# Side-chain choices in a nanobody against a helix-hairpin-helix protein

The target was a helix-hairpin-helix protein from the Terrabacteria group, or possibly one domain of it: MVRCGEAAVRILVGMGEKELPRTSRPAESALRAVGVTDLVELAKWTRADLAALHGVGPKAIRILGEALSAAGLAFSGE

The starting binder was a nanobody of 122 residues: EVQLLESGGGEVQPGGSLRLSCAASGSTISGYIMSWYRQAPGKQREWVSTIMASGGTNYAESVKGRFTISRDNAKNTLYLQMSSLRAEDTAVYYCARHRGADDVDSGPLAYWGQGTLVTVKP

Predicted starting complex, target first:
């Protein structure tokens, strides 16, 4: 079994940066339901399409945008 | 009340094609995010594809390049065109309309159809 601590150290820049940040239970549930489980998938969505999902509000979108930027990504069309 | 009715399932040979339909009533599908899911016997329901309110689409890796989601707003109908079907695609397929801003706060996170069975024969 791969230990979490060792894997995180080996992929310090890559995989930890691509995980979705914590937002809220409603936002997390909504994203999972549409196949968004990491920042790479999230980057395929526009802000407007995310806002159309119930549970994904302005605070969640701000947090997600900051996480994308930190990973060198952006919402689609930005 | 939002109602979704899937159709178009059936038996098909490997490599064959089917088009699933999901007719909506009680609400337009225009402006809503819509998805297809599937559940094979003994497995958890899995996400297949989503069409975004803007018309953008996304697919599970296992179906990418073989399935196409689309909608016809005039007919208030969602489609899933499936091609190059494989035995692993055998499942009950469900359409869902995701909850939007216009839906009541106490309602479900999505409205679901009853499902349509797709069987890909060995």
């Amino acid at each position: 079994m791969v230990r979490c601590g060792e894997a995180a150290v080996r992929i310090l820049v890559g995989m930890g940066e691509k995980e979705l940040p914590r937002t809220s239970r409603p936002a997390e549930s909504a994203l999972r339901a549409v196949g968004v489980t990491d920042l790479v998938e999230l980057a395929k969505w526009t802000r407007a399409d995310l806002a159309a999902l119930h549970g994904v509000g302005p605070k969640a979108i701000r947090i997600l945008g900051e996480a994308l930027s930190a990973a060198g990504l952006a919402f689609s069309g930005e | 009340e939002v109602q979704l009715l899937e159709s178009g399932g059936g038996e098909v040979q490997p490599g064959g094609s089917l088009r699933l339909s999901c007719a909506a009533s009680g609400s337009t599908i225009s402006g809503y995010i819509m998805s297809w899911y599937r559940q094979a016997p003994g497995k958890q329901r899995e996400w297949v594809s989503t069409i975004m309110a803007s018309g953008g689409t996304n697919y599970a890796e296992s179906v990418k390049g073989r399935f196409t989601i689309s909608r016809d707003n005039a007919k208030n109908t969602l489609y899933l065109q499936m091609s190059s079907l494989r035995a692993e695609d055998t499942a009950v397929y469900y359409c869902a309309r995701h909850r939007g801003a216009d839906d009541v706060d106490s309602g479900p996170l999505a409205y679901w159809g009853q499902g349509t069975l797709v069987t890909v024969k060995p």

Residues are numbered sequentially along each chain, not by an antibody scheme. Every structure and binding effect described here was computed, and none was measured.

The site on the target combined helical residues, including Ala33, Val34, Lys44, Asp49 and Ala52, with the loop residues Gly35, Trp45, Leu53 and His54. Much of it was nonpolar. The binder's Ile33, in CDR1, lay against Trp45, Ala52 and Leu53. CDR2 contacted Val34, Trp45 and Asp49, while CDR3 reached Val34, Leu53 and His54. From the framework, Trp47 covered target Val34 and Gly35, and Tyr37 hydrogen-bonded to the backbone of target Ala33.

Each mutant was compared with the template, meaning the best design up to that point.

## 1. M52G+R99Y

M52G+R99Y came out far behind in the prediction. In CDR2, Met52 had rested on target Trp45 and Asp49, whereas glycine only grazed Asp49. In CDR3, Arg99 had lain against target His54 and shared a main-chain hydrogen bond with it. Tyrosine lost that bond and merely brushed target Ala52, Leu53 and His54. Both loops gave up contacts, so the blame could not be divided.

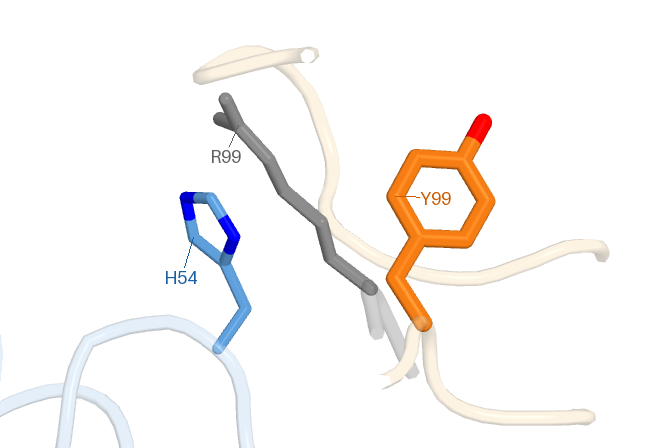
R99Y is shown beside target His54, with the old side chain in gray, the new one in orange and the target in blue. In every panel, a dashed line is a polar contact in that particular model; the text counts only contacts that most of the models share.

## 2. T50M+M52I

Computed binding went down sharply with T50M+M52I. In the template, these CDR2 residues shared target Trp45, with Thr50 also touching Val34 and Met52 touching Asp49. The mutant could not be placed reliably on the target. Both new side chains were hydrophobic, which suggested that shape mattered too: a longer residue at 50 or a β-branched one at 52 may have fitted poorly around the indole ring.

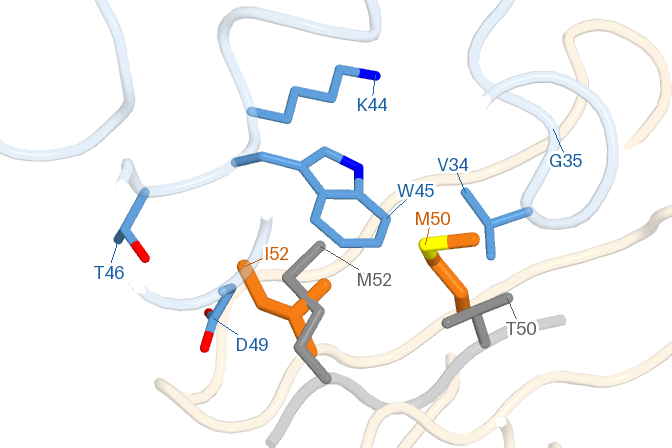
T50M+M52I is shown with target residues including Val34, Trp45 and Asp49.

## 3. H98M+R99P

H98M+R99P was predicted to be advantageous and became the template. In CDR3, His98 had contacted target Val34 and Leu53, while Met98 kept only Val34. Pro99 preserved arginine's packing and main-chain bond with target His54. The contacts did not explain the gain. Methionine may have suited the nonpolar valine better, or removing arginine may have helped, but neither change was made alone.

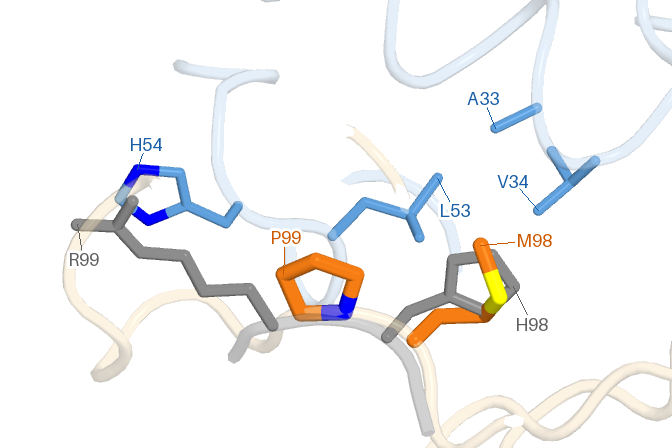
H98M+R99P appears with target Ala33, Val34, Leu53 and His54.

## 4. S54K

S54K was expected to reduce affinity greatly. Ser54 of CDR2 had hydrogen-bonded to target Asp49 through its backbone and its hydroxyl. Lysine lost those bonds and only skimmed target Ala48 and Asp49. A positive charge near an aspartate looks attractive, but a flexible amine was apparently a poor substitute for a short, well-placed donor.

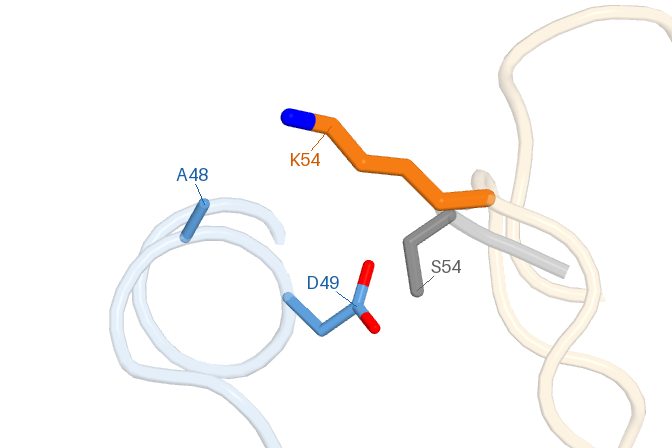
S54K is drawn next to target Ala48 and Asp49.

## 5. M52E+S54N

The prediction put M52E+S54N far behind the template. No dependable binding geometry emerged to replace the packing of Met52 on target Trp45 and Asp49, or the bonds from Ser54 to Asp49. Glutamate could have repelled that aspartate, and asparagine may have failed to mimic the serine hydroxyl. Either would have disturbed the same stretch of CDR2.

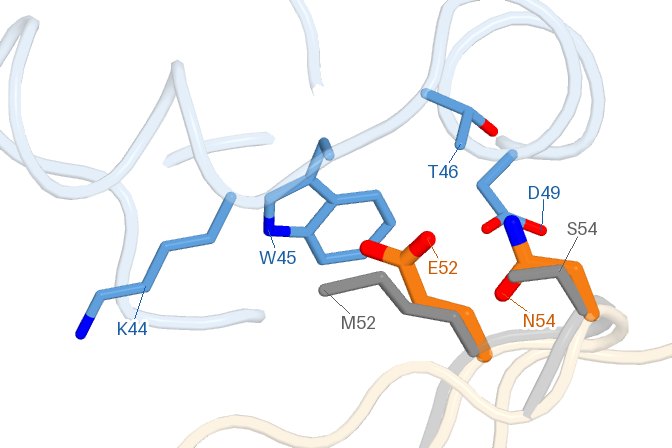
M52E+S54N is laid onto the earlier design's pose, near target Lys44, Trp45, Thr46 and Asp49.

## 6. S54R

With S54R, computed binding went down. Arginine lay along target Ala48 and Asp49 and kept the backbone bond to Asp49, which may be why it cost less than lysine. Both basic residues lacked the side-chain bond that serine made, pointing to the hydroxyl as the valuable feature.

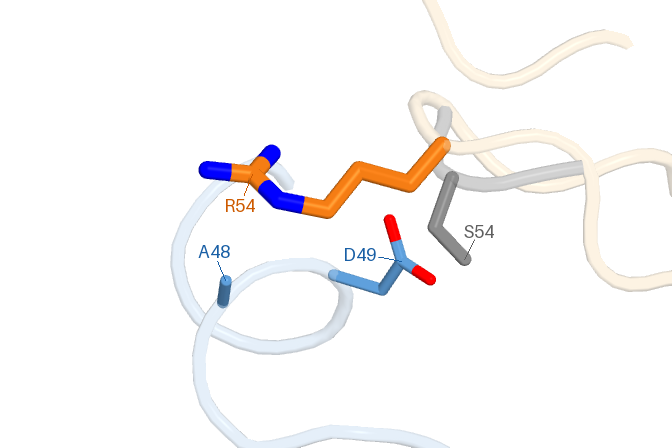
S54R is shown with target Ala48 and Asp49.

## 7. M52K+A53P

M52K+A53P came out ahead in the prediction, and both changes were carried forward. Like methionine, Lys52 rested on target Trp45 and Asp49, but it also hydrogen-bonded to the backbone of target Lys44. Lysine can do both jobs because a hydrocarbon stem carries its polar tip.

Pro53, having no amide hydrogen, lost alanine's backbone bond to target Asp49 and touched Asp49 and Ala52 only lightly. Binder Thr50 also left target Val34, and binder Asn58 lost its bonds to target Glu41 and Lys44. The lysine's new bond, perhaps with a stiffer CDR2, may have outweighed these losses.

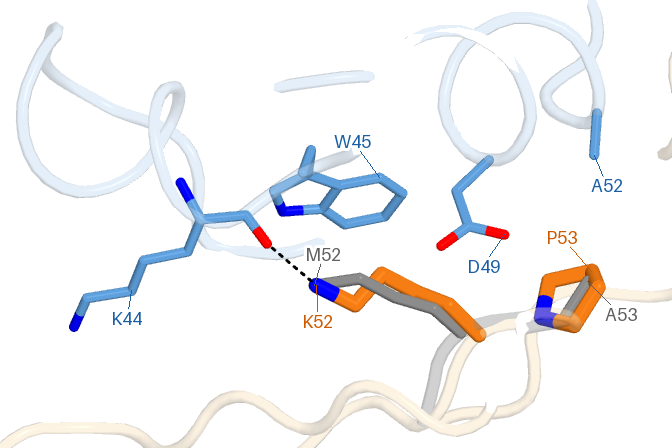
M52K+A53P is shown among target Lys44, Trp45, Asp49 and Ala52.

## 8. D103S

D103S was predicted to be tolerated, with no clear effect, and the template was kept. Asp103 of CDR3 had bonded to target His54 through its backbone. Serine made no lasting contact, while binder Ala101 gained packing on target Ala52. The loss and gain may have offset each other, and the carboxylate itself seemed dispensable.

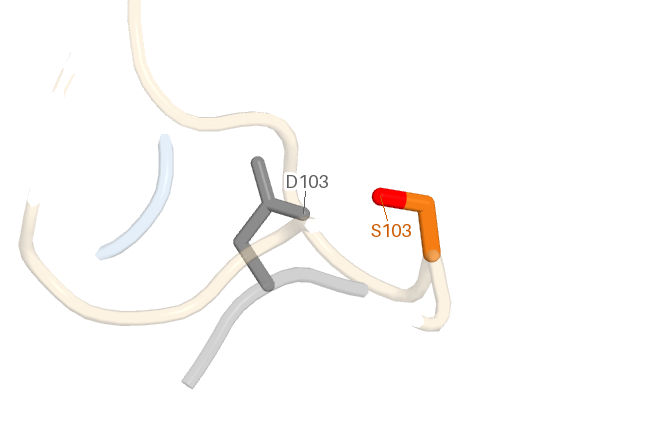
D103S is shown with the old binder laid onto the new pose and no target residue close enough to draw.

## 9. S35R+G100N

A large drop in computed binding followed S35R+G100N. Ser35 of CDR1 had just reached target Val34, and Gly100 of CDR3 had lightly touched target Ala52, Leu53 and His54. The mutant's position on the target was uncertain. Light contact need not mean spare room, and these small residues may have allowed the two proteins to approach closely.

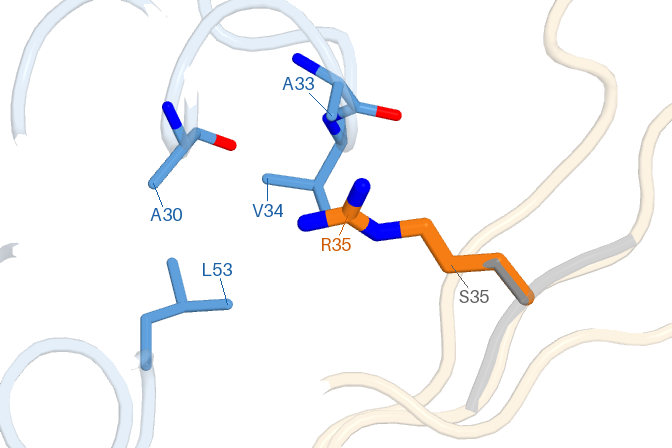
S35R is laid onto the earlier design's pose, with target Ala30, Ala33, Val34 and Leu53.

## 10. I33W+G100I

I33W+G100I was predicted to be severely damaging. Binder Ile33 had fitted against the nonpolar group of target Trp45, Ala52 and Leu53, with binder Gly100 bordering the same patch. No trustworthy arrangement was found for the mutant. Crowding was a plausible cause, since both changes added bulk over one small area, though the loop might also have needed glycine's flexibility.

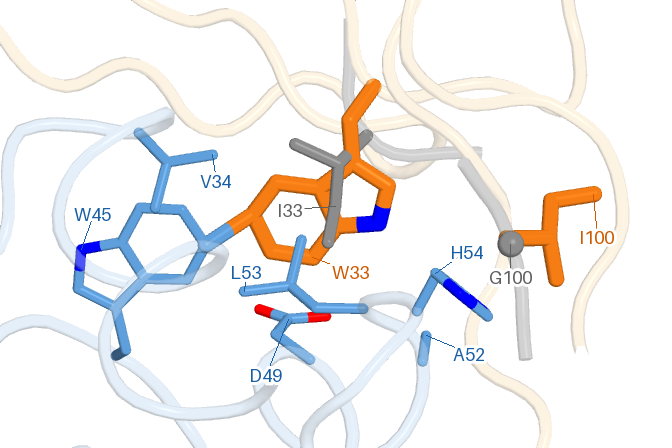
I33W+G100I appears with target residues including Trp45, Ala52, Leu53 and His54.

## 11. K52N

K52N was expected to reduce affinity by a wide margin. Asparagine still contacted target Trp45 and Asp49 but made no bond to the backbone of target Lys44. Binder Ile33 lost its contact with target Ala52. New contacts from binder Thr50 and Asn58 to target Val34, and from Pro53 to Asp49, did not compensate. This single change showed that Lys52 mattered in this template, probably through its reach and terminal amine.

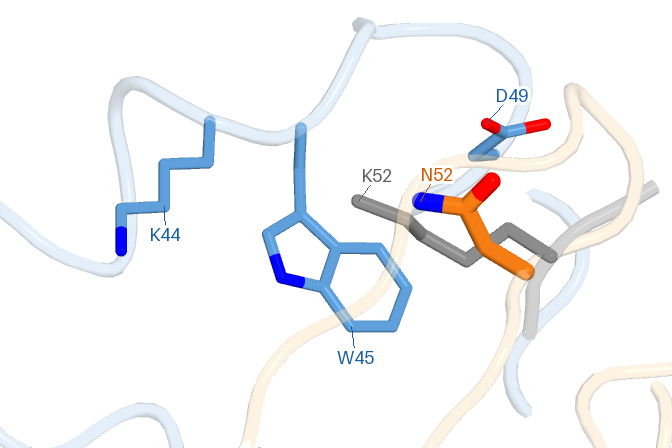
K52N is drawn with target Lys44, Trp45 and Asp49.

## 12. V104Q

Computed binding stayed about level with V104Q, which was not carried forward. Valine and glutamine alike made only glancing contact with target His54. Since a branched nonpolar residue and a longer polar one served equally, this CDR3 side chain probably contributed little.

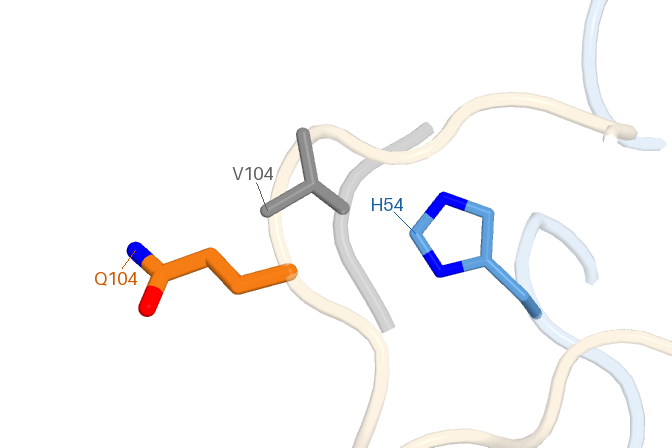
V104Q is shown near target His54.

## 13. P53H

P53H came out behind in the prediction. Histidine restored the backbone bond to target Asp49 that proline could not donate, but binder Ile33 no longer rested on target Ala52. Proline may have been more useful for shaping CDR2 than that bond was for holding the target.

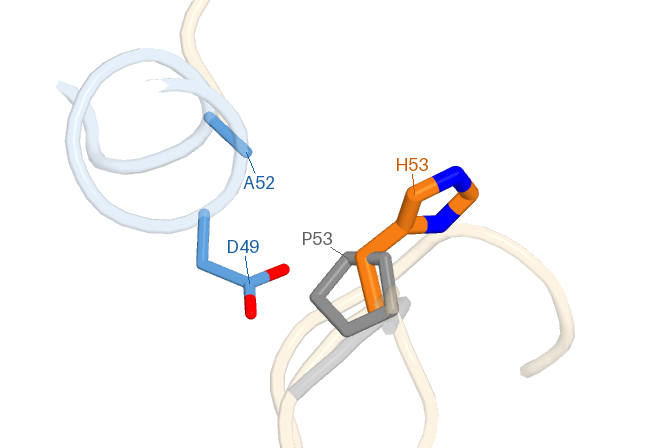
P53H appears beside target Asp49 and Ala52.

## 14. S35W+G100Y

S35W+G100Y sent computed binding steeply down. Aromatic rings replaced the small binder residues that had bordered target Val34 and the stretch from Ala52 to His54, and the complex could not be modelled with confidence. As in mutants 9 and 10, lack of space was a likely reason. All three had replaced Gly100, however, so that alone might have accounted for their losses.

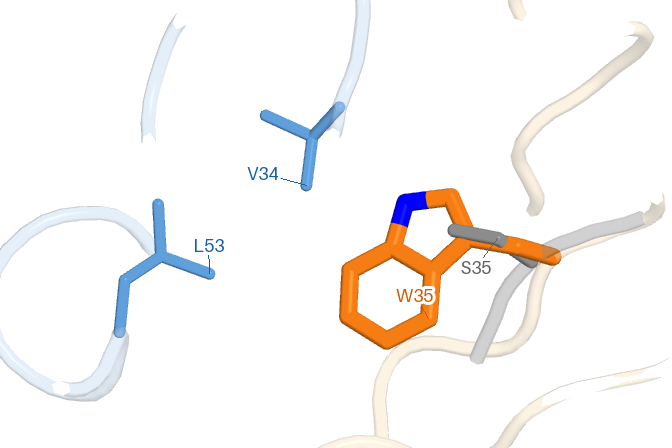
S35W is shown with target Val34 and Leu53.

## 15. P99G

P99G was expected to enhance affinity and gave the new template. Glycine gave up proline's packing on target His54 but kept the main-chain bond to it. Farther along CDR3, Leu109 gained contact with the target's helical Ala30 and Ala33. A freer backbone, or the space left by the ring, may have let the loop settle so that leucine could reach those small nonpolar residues.

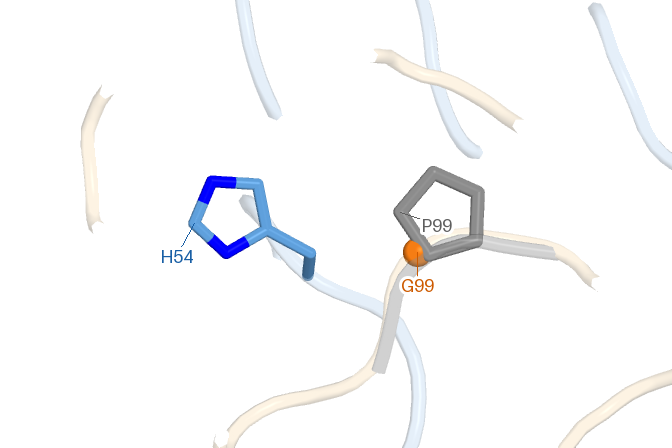
P99G is drawn next to target His54.

## 16. P53R+A101M

P53R+A101M was predicted to be strongly damaging. In CDR2, Arg53 gained a backbone bond to target Asp49 and lay against target Ala52. In CDR3, Ala101 had shared a main-chain bond with that same alanine, whereas Met101 only brushed target Ala51 and Ala52. Losing this bond may have added to the cost of removing proline seen in mutant 13, but the effects were not separated.

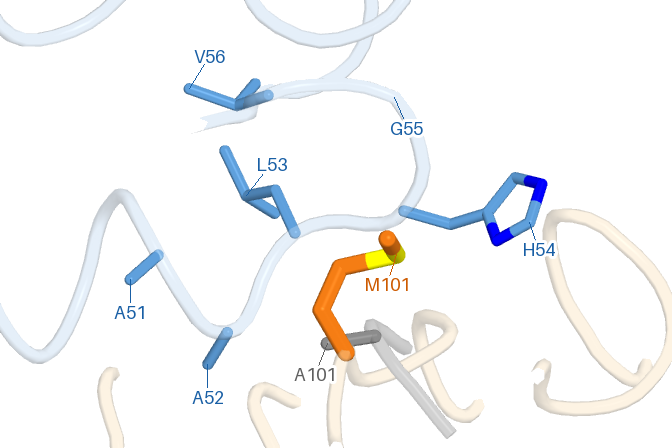
A101M is shown with the target stretch from Ala51 to Val56.

## What this target wants from a binder

The best design was mutant 15, which carried M52K+A53P+H98M+R99G relative to the start and came out far ahead of it, with a confidently predicted interface.

Its sequence was: EVQLLESGGGEVQPGGSLRLSCAASGSTISGYIMSWYRQAPGKQREWVSTIKPSGGTNYAESVKGRFTISRDNAKNTLYLQMSSLRAEDTAVYYCARMGGADDVDSGPLAYWGQGTLVTVKP

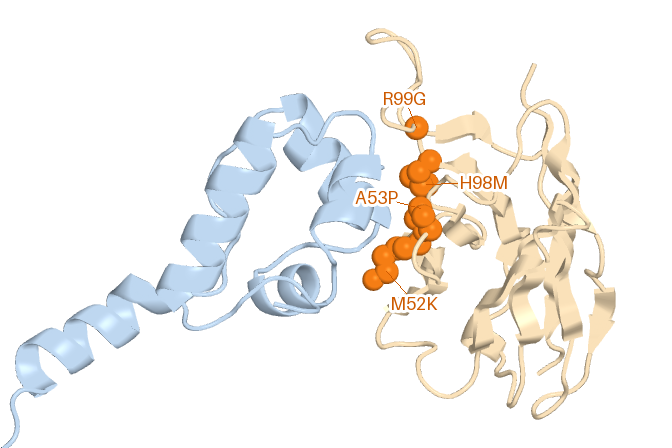
The whole final complex is shown with the target in pale blue, the binder in pale orange and the side chains that differ from the start as orange spheres.

The predictions favored nonpolar cover for the target's hydrophobic surface. In the best design, binder Ile33, Thr50 and Lys52 gathered around target Trp45, binder Trp47 and Met98 covered target Val34, and binder Leu109 lay on target Ser29, Ala30 and Ala33. Framework Tyr37 kept its bond to the target backbone, although it, Trp47 and Leu109 were never varied.

In CDR2, the preferred combination was a long side chain with a donor tip at 52, proline at 53 and a small hydroxyl at 54 facing target Asp49. In CDR3, the predictions favored small residues and backbone bonding: Gly99, Gly100, Val104 and Asp105 engaged target His54 through their main chains, and Ala101 did the same with target Ala52. Positions 103 and 104 each tolerated the one substitution tried.

The predictions argued against long basic residues at binder position 54, asparagine at 52 and histidine at 53. Glycine, isoleucine or glutamate at 52 and added bulk at 33, 35, 50, 100 or 101 also appeared worth avoiding, though that evidence came only from paired changes.